Biochemist: The target is an acyl carrier protein from Bacillales. What sort of site does the antibody Fv face?

Structural biologist: Acidic loops beside a helical surface with hydrophobic side chains. All structures here are modelled, so every binding effect is a prediction, not a measurement.

Biochemist: The target sequence is: MSTLEAYNMAFRNGLELEDDVVLEEMKLGESTEWDSIGHMTLIAEIEDAFDVYIDSDEMTEFHSYQSGIALLQRLGVDIQS

The starting heavy and light chains are: VH: EVQLVQSGPELKKPGASVKVSCKASGYNFRKYVINWVRQAPGQGLEWMGWIFTYNGKTTYADDFKGRFVFSLDTSVSTAYLQISSLKAEDTAVYYCERHGRYDNWGQGTLVTVSS VL: DIQVTQSPSSLSASVGDRVTITCITSTDIGITLNWYQQKPGKVPKLLISGASSLHPGVPSRFSGSGSGTDFTLTISSLQPEDVATYYCLQTYNFVLTFGQGTKVEIK

Backbone model:
Amino acid sequence: MSTLEAYNMAFRNGLELEDDVVLEEMKLGESTEWDSIGHMTLIAEIEDAFDVYIDSDEMTEFHSYQSGIALLQRLGVDIQS
Amino acid sequence: EVQLVQSGPELKKPGASVKVSCKASGYNFRKYVINWVRQAPGQGLEWMGWIFTYNGKTTYADDFKGRFVFSLDTSVSTAYLQISSLKAEDTAVYYCERHGRYDNWGQGTLVTVSS
Amino acid sequence: DIQVTQSPSSLSASVGDRVTITCITSTDIGITLNWYQQKPGKVPKLLISGASSLHPGVPSRFSGSGSGTDFTLTISSLQPEDVATYYCLQTYNFVLTFGQGTKVEIK
């Protein structure tokens, strides 16, 4: 499983998304699934998938699909297809 | 079928403690946040806080920091609310609720605190 | 913390009337607002999630709209069974906030 596939799986499992949801456009607070509680479950899925710890400041940085990729890269996880 | 079944009503004196249970069934208990919600007689809904069943992390609303403690027993898919040093103003119905767009509510637990 | 101001606190309307209830938040919450119905002696019931998404099994006379700070629950044609107290809940930050509630009665 590529790191991109694992990242996408964390989104679909953490936010309980249908297969047809376009992940790349998702932002916190702009869909029913991605509220604060969905964010907590998404963070937990990502921490498990990549064996990282995301602190409270970093949770704030993670507000979109794209910003989550950038955060993981800064934490040493390259997201690649 | 998702169910949240709460423990029965409690009658307590001021200064006592109470522990309300919320047993979940029909879903992966460790995947979802459990909210605790208070409703005093004739009053509105009041969010008390949540506990994330995966890792036990909690957040409490300001008015519920201190005497109110959320806990879990994941071996029996149960969340708990403990209230210590009970006061008359703690008299209320206490709900547990699975958060999400598929929200599920417990039936509520009436806690009555009277001298 | 995010403040939520719900209005009106109560209203009385006739069967068939259009009813609107509003919630205004102190900061932009996108669409992360839910609406709940609570009939006397009953547990709350989810009507609307994500500002406008109708929960399965909820009658189509219920609708939600708004984003940012201003949100509205509408009952297009009030029915006797809609007598209840309605609450909004913001779910944007980790400290969730209910509105104060709106008691709806039939006159």

Numbering is sequential along each chain. We begin with heavy R101->K, in CDR-H3. The arginine hydrogen-bonds to the backbone of target L15 and E16 and rests against T32 and E33. Would that be an upgrade?

Structural biologist: No, predicted binding is more of a wash. Lysine trades those contacts for a salt bridge with target E18, perhaps an even exchange. The starting design remains the incumbent, our best so far.

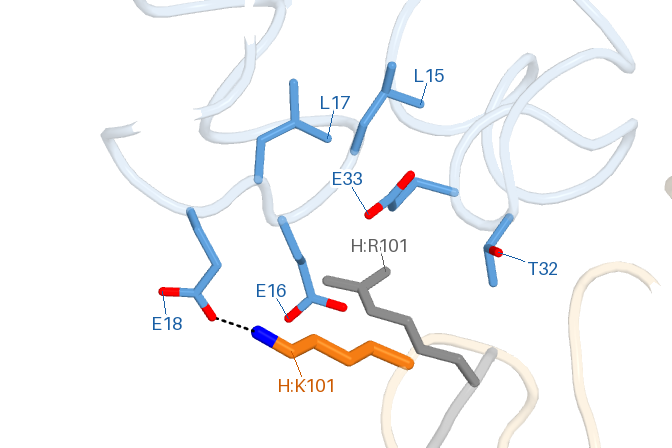
Heavy R101->K near target L15, E16 and E18, with the old side chain gray, the new one orange and target residues blue. Each close-up shows one of several predicted models, with close polar atoms joined by dashes; the text counts only contacts that most of the models share.

Biochemist: Next come light T32->A and light F94->Y. The threonine lies against target G29 and D35, the phenylalanine against S36 and M40. Does affinity improve?

Structural biologist: No, predicted affinity drops. Alanine only grazes threonine's partners, while tyrosine keeps its contacts and adds target M59. Lost packing could explain it, but the two effects aren't separable.

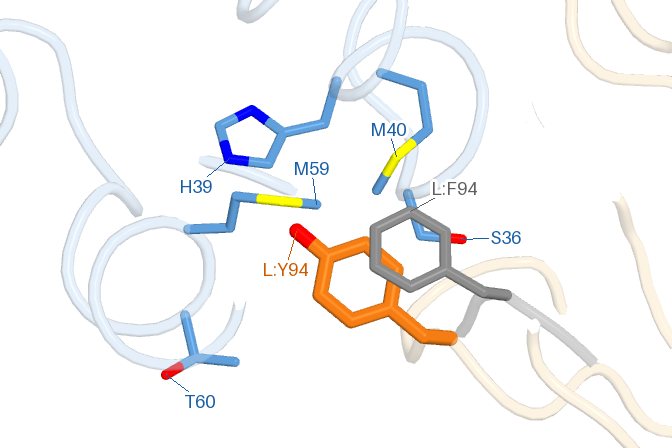
Light F94->Y with target S36, M40 and M59.

Biochemist: With heavy R101->D and light T32->K, at those same acidic loops, would binding suffer?

Structural biologist: Yes, it is predicted to suffer. Neither new residue makes a steady contact, the pose shifts, and heavy K31 and Y32 lose contacts with target E16. Aspartate may be repelled by the acidic surface, and lysine may be too long for threonine's place.

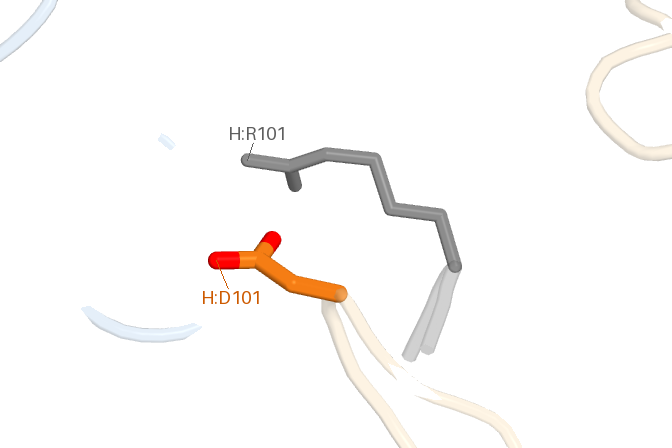
Heavy R101->D, with the old binder laid onto the new pose and no target residue close enough to draw.

Biochemist: Light N93, in CDR-L3, hydrogen-bonds through its backbone to target S36. Does light N93->D represent an improvement?

Structural biologist: Yes, a predicted improvement, and it becomes the incumbent. The backbone bond persists and nothing new appears, so the contacts don't explain the gain.

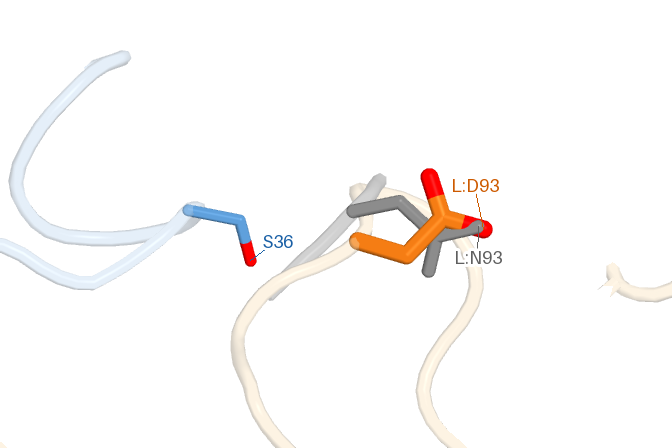
Light N93->D beside target S36.

Biochemist: Now heavy R101->K on this background, where arginine bonds to the backbone of target L15 and E16, forms a salt bridge with E16 and touches T32. Does it reduce the hold?

Structural biologist: No, the modelled hold is about the same, and the incumbent stays. Lysine only brushes target E16. Keeping the positive charge may matter more than any particular bond.

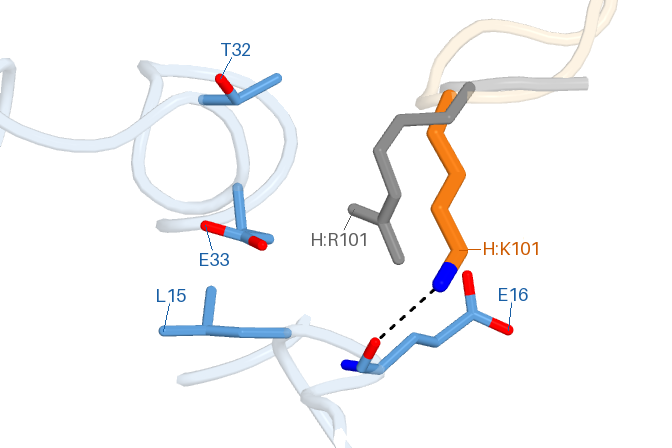
Heavy R101->K with target L15, E16, T32 and E33.

Biochemist: Consider heavy Y102->N with light T91->N. In the incumbent, the tyrosine touches and hydrogen-bonds to target E16. The threonine does both with D35, and its backbone bonds to S36. Is the pair likely to hurt?

Structural biologist: Yes, the prediction is far worse. Heavy N102 loses target E16. Light N91 keeps threonine's contacts, but heavy W50 comes away from target I37 and light F94 from S36. The central packing may be disturbed, though either substitution could be responsible.

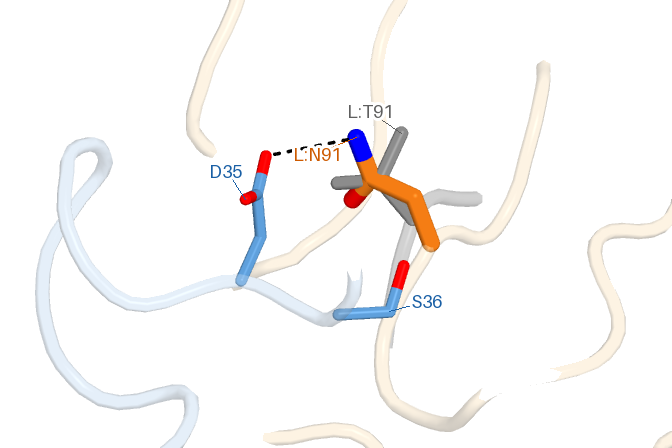
Light T91->N with target D35 and S36.

Biochemist: Suppose heavy R101->Y replaces the arginine that pairs with target E16. Would that be an upgrade?

Structural biologist: No, a predicted downgrade. Tyrosine finds no steady contact. Since lysine is tolerated here, losing the positive charge beside an acidic loop is the likely cost.

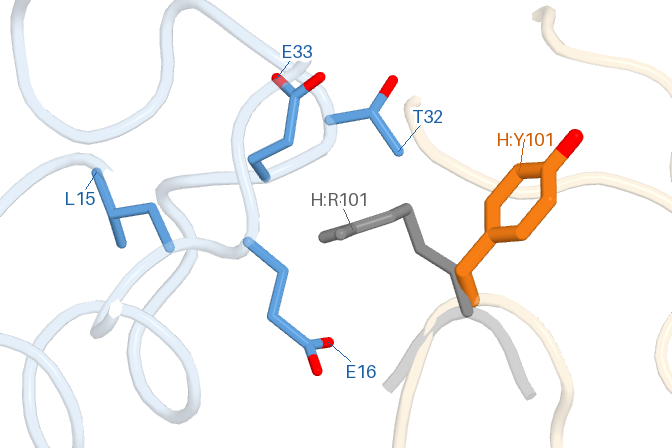
Heavy R101->Y with target L15, E16, T32 and E33.

Biochemist: This round combines heavy R101->K, again at target E16, with light G30->L in CDR-L1, where glycine scarcely reaches target G29. Does affinity improve?

Structural biologist: Yes, predicted affinity improves, and both substitutions enter the incumbent. Leucine settles against target G29, although light Y92 loses that contact. Lysine touches target E16, bonds to it through its own backbone and forms a salt bridge with E18. Lysine alone makes little difference, which points to leucine's added packing, by itself or in concert with the lysine.

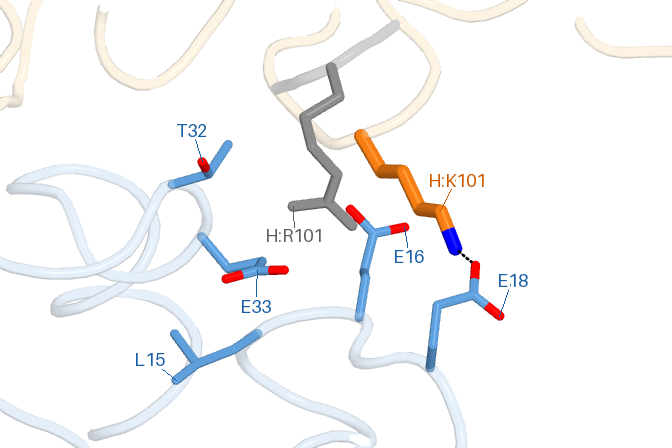
Heavy R101->K with target L15, E16 and E18.

Biochemist: Take light I31->V and light S53->G. The isoleucine shares a backbone hydrogen bond with target G29 and lies against E30 and S31. The serine touches and hydrogen-bonds to target T32. Would binding suffer?

Structural biologist: No, it is expected to hold steady, leaving the incumbent in place. Valine keeps the backbone bond and target E30 but loses S31, and glycine hardly meets target T32. The lost contacts seem to be peripheral.

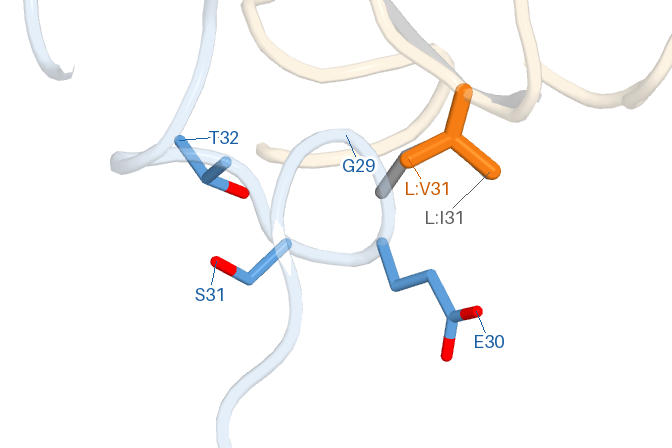
Light I31->V with target G29, E30 and S31.

Biochemist: What about heavy K101->H with light T32->H? The lysine contacts target E16 and pairs with E18, and the threonine sits against G29 and D35. Is that an improvement?

Structural biologist: No, a large predicted regression. Heavy H101 keeps target E16 but loses the salt bridge, as suits a mostly neutral side chain. Light H32 gains a bond to the backbone of target G29, yet light I31 loses its own, and heavy W50 leaves target I37. Lost charge and a crowding ring could both contribute.

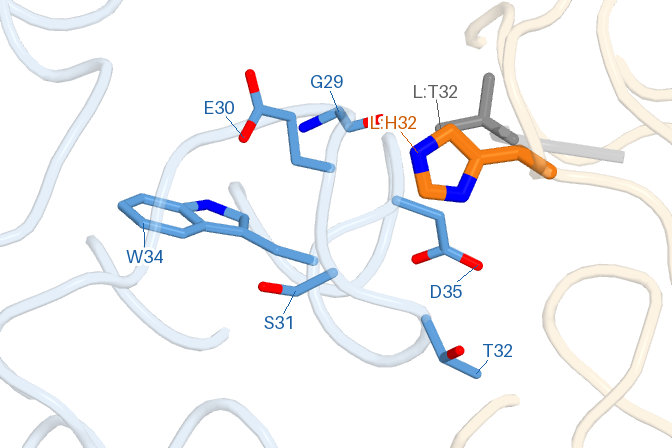
Light T32->H with target G29, E30 and D35.

Biochemist: Heavy Y102 has no steady target contact in the present incumbent. Does heavy Y102->I reduce the hold?

Structural biologist: No, the predicted hold is essentially unaffected, and tyrosine stays. Isoleucine makes no steady contact either, so the position probably contributes little on this background.

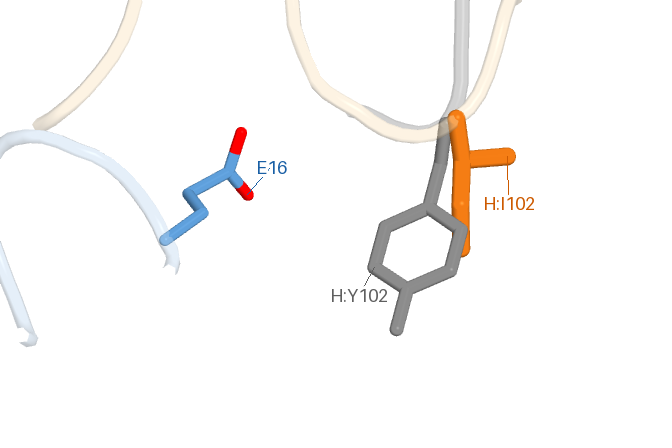
Heavy Y102->I near target E16.

Biochemist: Now heavy Y54->F with light I31->W. The tyrosine lies against target A44 and D48 and hydrogen-bonds to D48, while the isoleucine lines the G29 to S31 loop. Is that likely to hurt?

Structural biologist: Yes, the models suggest it does. Phenylalanine, lacking the hydroxyl, keeps only target A44. Tryptophan keeps G29 and E30 but loses S31, much as valine does. That makes the missing D48 bond a reasonable suspect, though tryptophan's bulk may also matter.

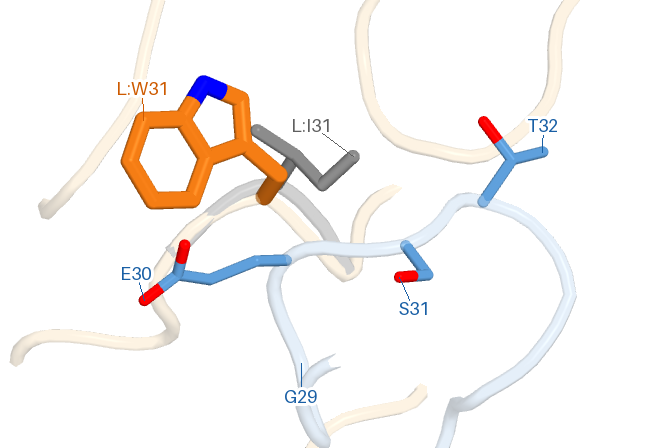
Light I31->W with target G29, E30 and S31.

Biochemist: Heavy F52, in CDR-H2, covers target M40, T41 and A44. Would heavy F52->N be an upgrade?

Structural biologist: No, a computed downgrade. Asparagine only skims target M40, A44 and E47. Heavy N55 gains a hydrogen bond to E47, but light I31 loses its bond to G29. A small polar group probably can't replace a ring on this largely nonpolar helix face.

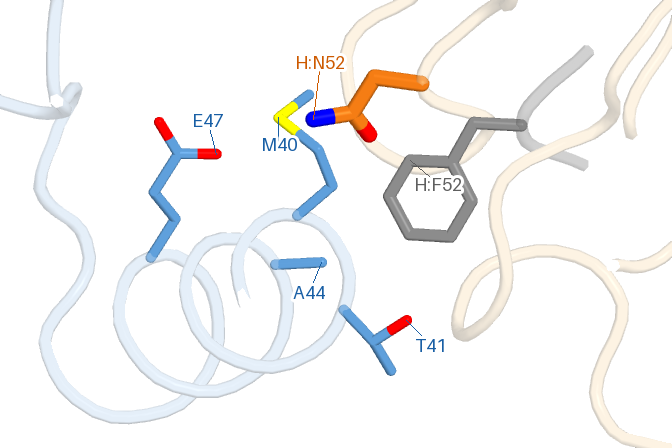
Heavy F52->N with target M40, T41, A44 and E47.

Biochemist: Then there is heavy K57->A with light F94->I. The lysine just grazes target M40, and the phenylalanine now rests on S36, M40 and M59. Does affinity improve?

Structural biologist: Yes, predicted affinity improves, and both join the incumbent. Alanine makes no steady contact, isoleucine only brushes target S36, and heavy K31 gains contact with target E45. Smaller side chains may ease crowding near M40, but the contacts don't really explain the gain or divide the credit.

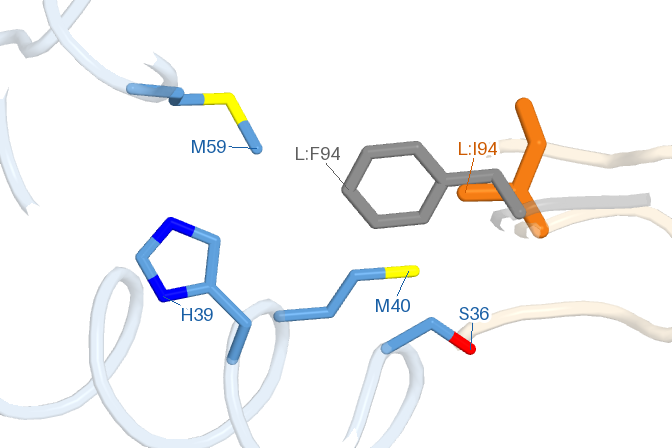
Light F94->I with target S36, M40 and M59.

Biochemist: Heavy W50 sits against target I37 and M40. With heavy W50->M, would binding suffer?

Structural biologist: No, it should hold steady by prediction, so tryptophan stays. Methionine reaches both residues, suggesting that hydrophobic coverage matters more here than an aromatic ring.

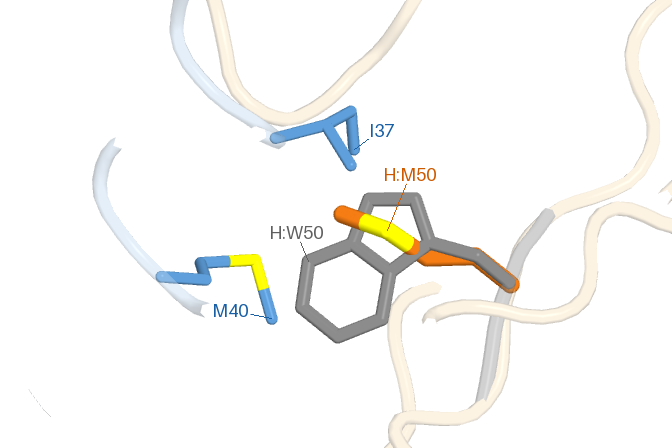
Heavy W50->M with target I37 and M40.

Biochemist: Heavy V33, in CDR-H1, also touches target I37. Does heavy V33->I represent an improvement?

Structural biologist: No, modelled binding is neither better nor worse, and valine stays. Isoleucine meets the same residue, and its extra carbon apparently adds little.

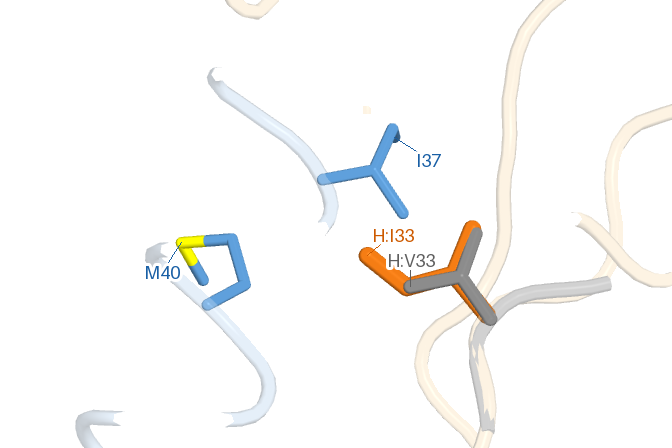
Heavy V33->I with target I37 and M40.

Biochemist: Which design comes out best overall?

Structural biologist: The one carrying heavy K57->A and R101->K with light G30->L, N93->D and F94->I. Its predicted binding is far better than the start's, and the interface is modelled with confidence.

Its sequences are: VH: EVQLVQSGPELKKPGASVKVSCKASGYNFRKYVINWVRQAPGQGLEWMGWIFTYNGATTYADDFKGRFVFSLDTSVSTAYLQISSLKAEDTAVYYCERHGKYDNWGQGTLVTVSS VL: DIQVTQSPSSLSASVGDRVTITCITSTDILITLNWYQQKPGKVPKLLISGASSLHPGVPSRFSGSGSGTDFTLTISSLQPEDVATYYCLQTYDIVLTFGQGTKVEIK

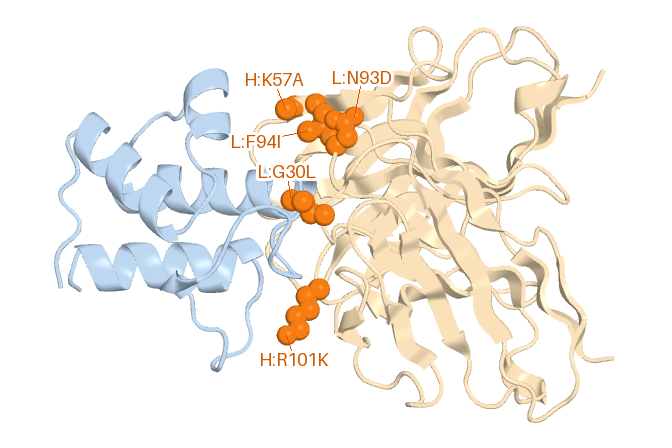
The whole final complex, with the target pale blue, the binder pale orange and side chains that differ from the start as orange spheres.

Biochemist: So what does this target want from a binder?

Structural biologist: The predictions favor hydrophobic cover over target I37, M40 and A44: phenylalanine at heavy 52, tryptophan or methionine at heavy 50, and valine or isoleucine at heavy 33. Around that, they favor arginine or lysine at heavy 101 for target E16 or E18. The best model also has heavy Y32 bonding to target E16, heavy Y54 to D48, and heavy K31 pairing with E45 and D48.

On the light chain, they favor leucine at 30 against target G29, a backbone bond from 31 to that same glycine, threonines at 32 and 91 beside target D35, and aspartate at 93 by S36. Isoleucine at light 94 is favored together with alanine at heavy 57.

They argue against tyrosine at heavy 101 and asparagine at heavy 52. Seen only in paired substitutions, and so less certain, are the warnings against aspartate or histidine at heavy 101, replacing either of those light-chain threonines, and removing the hydroxyl of heavy Y54.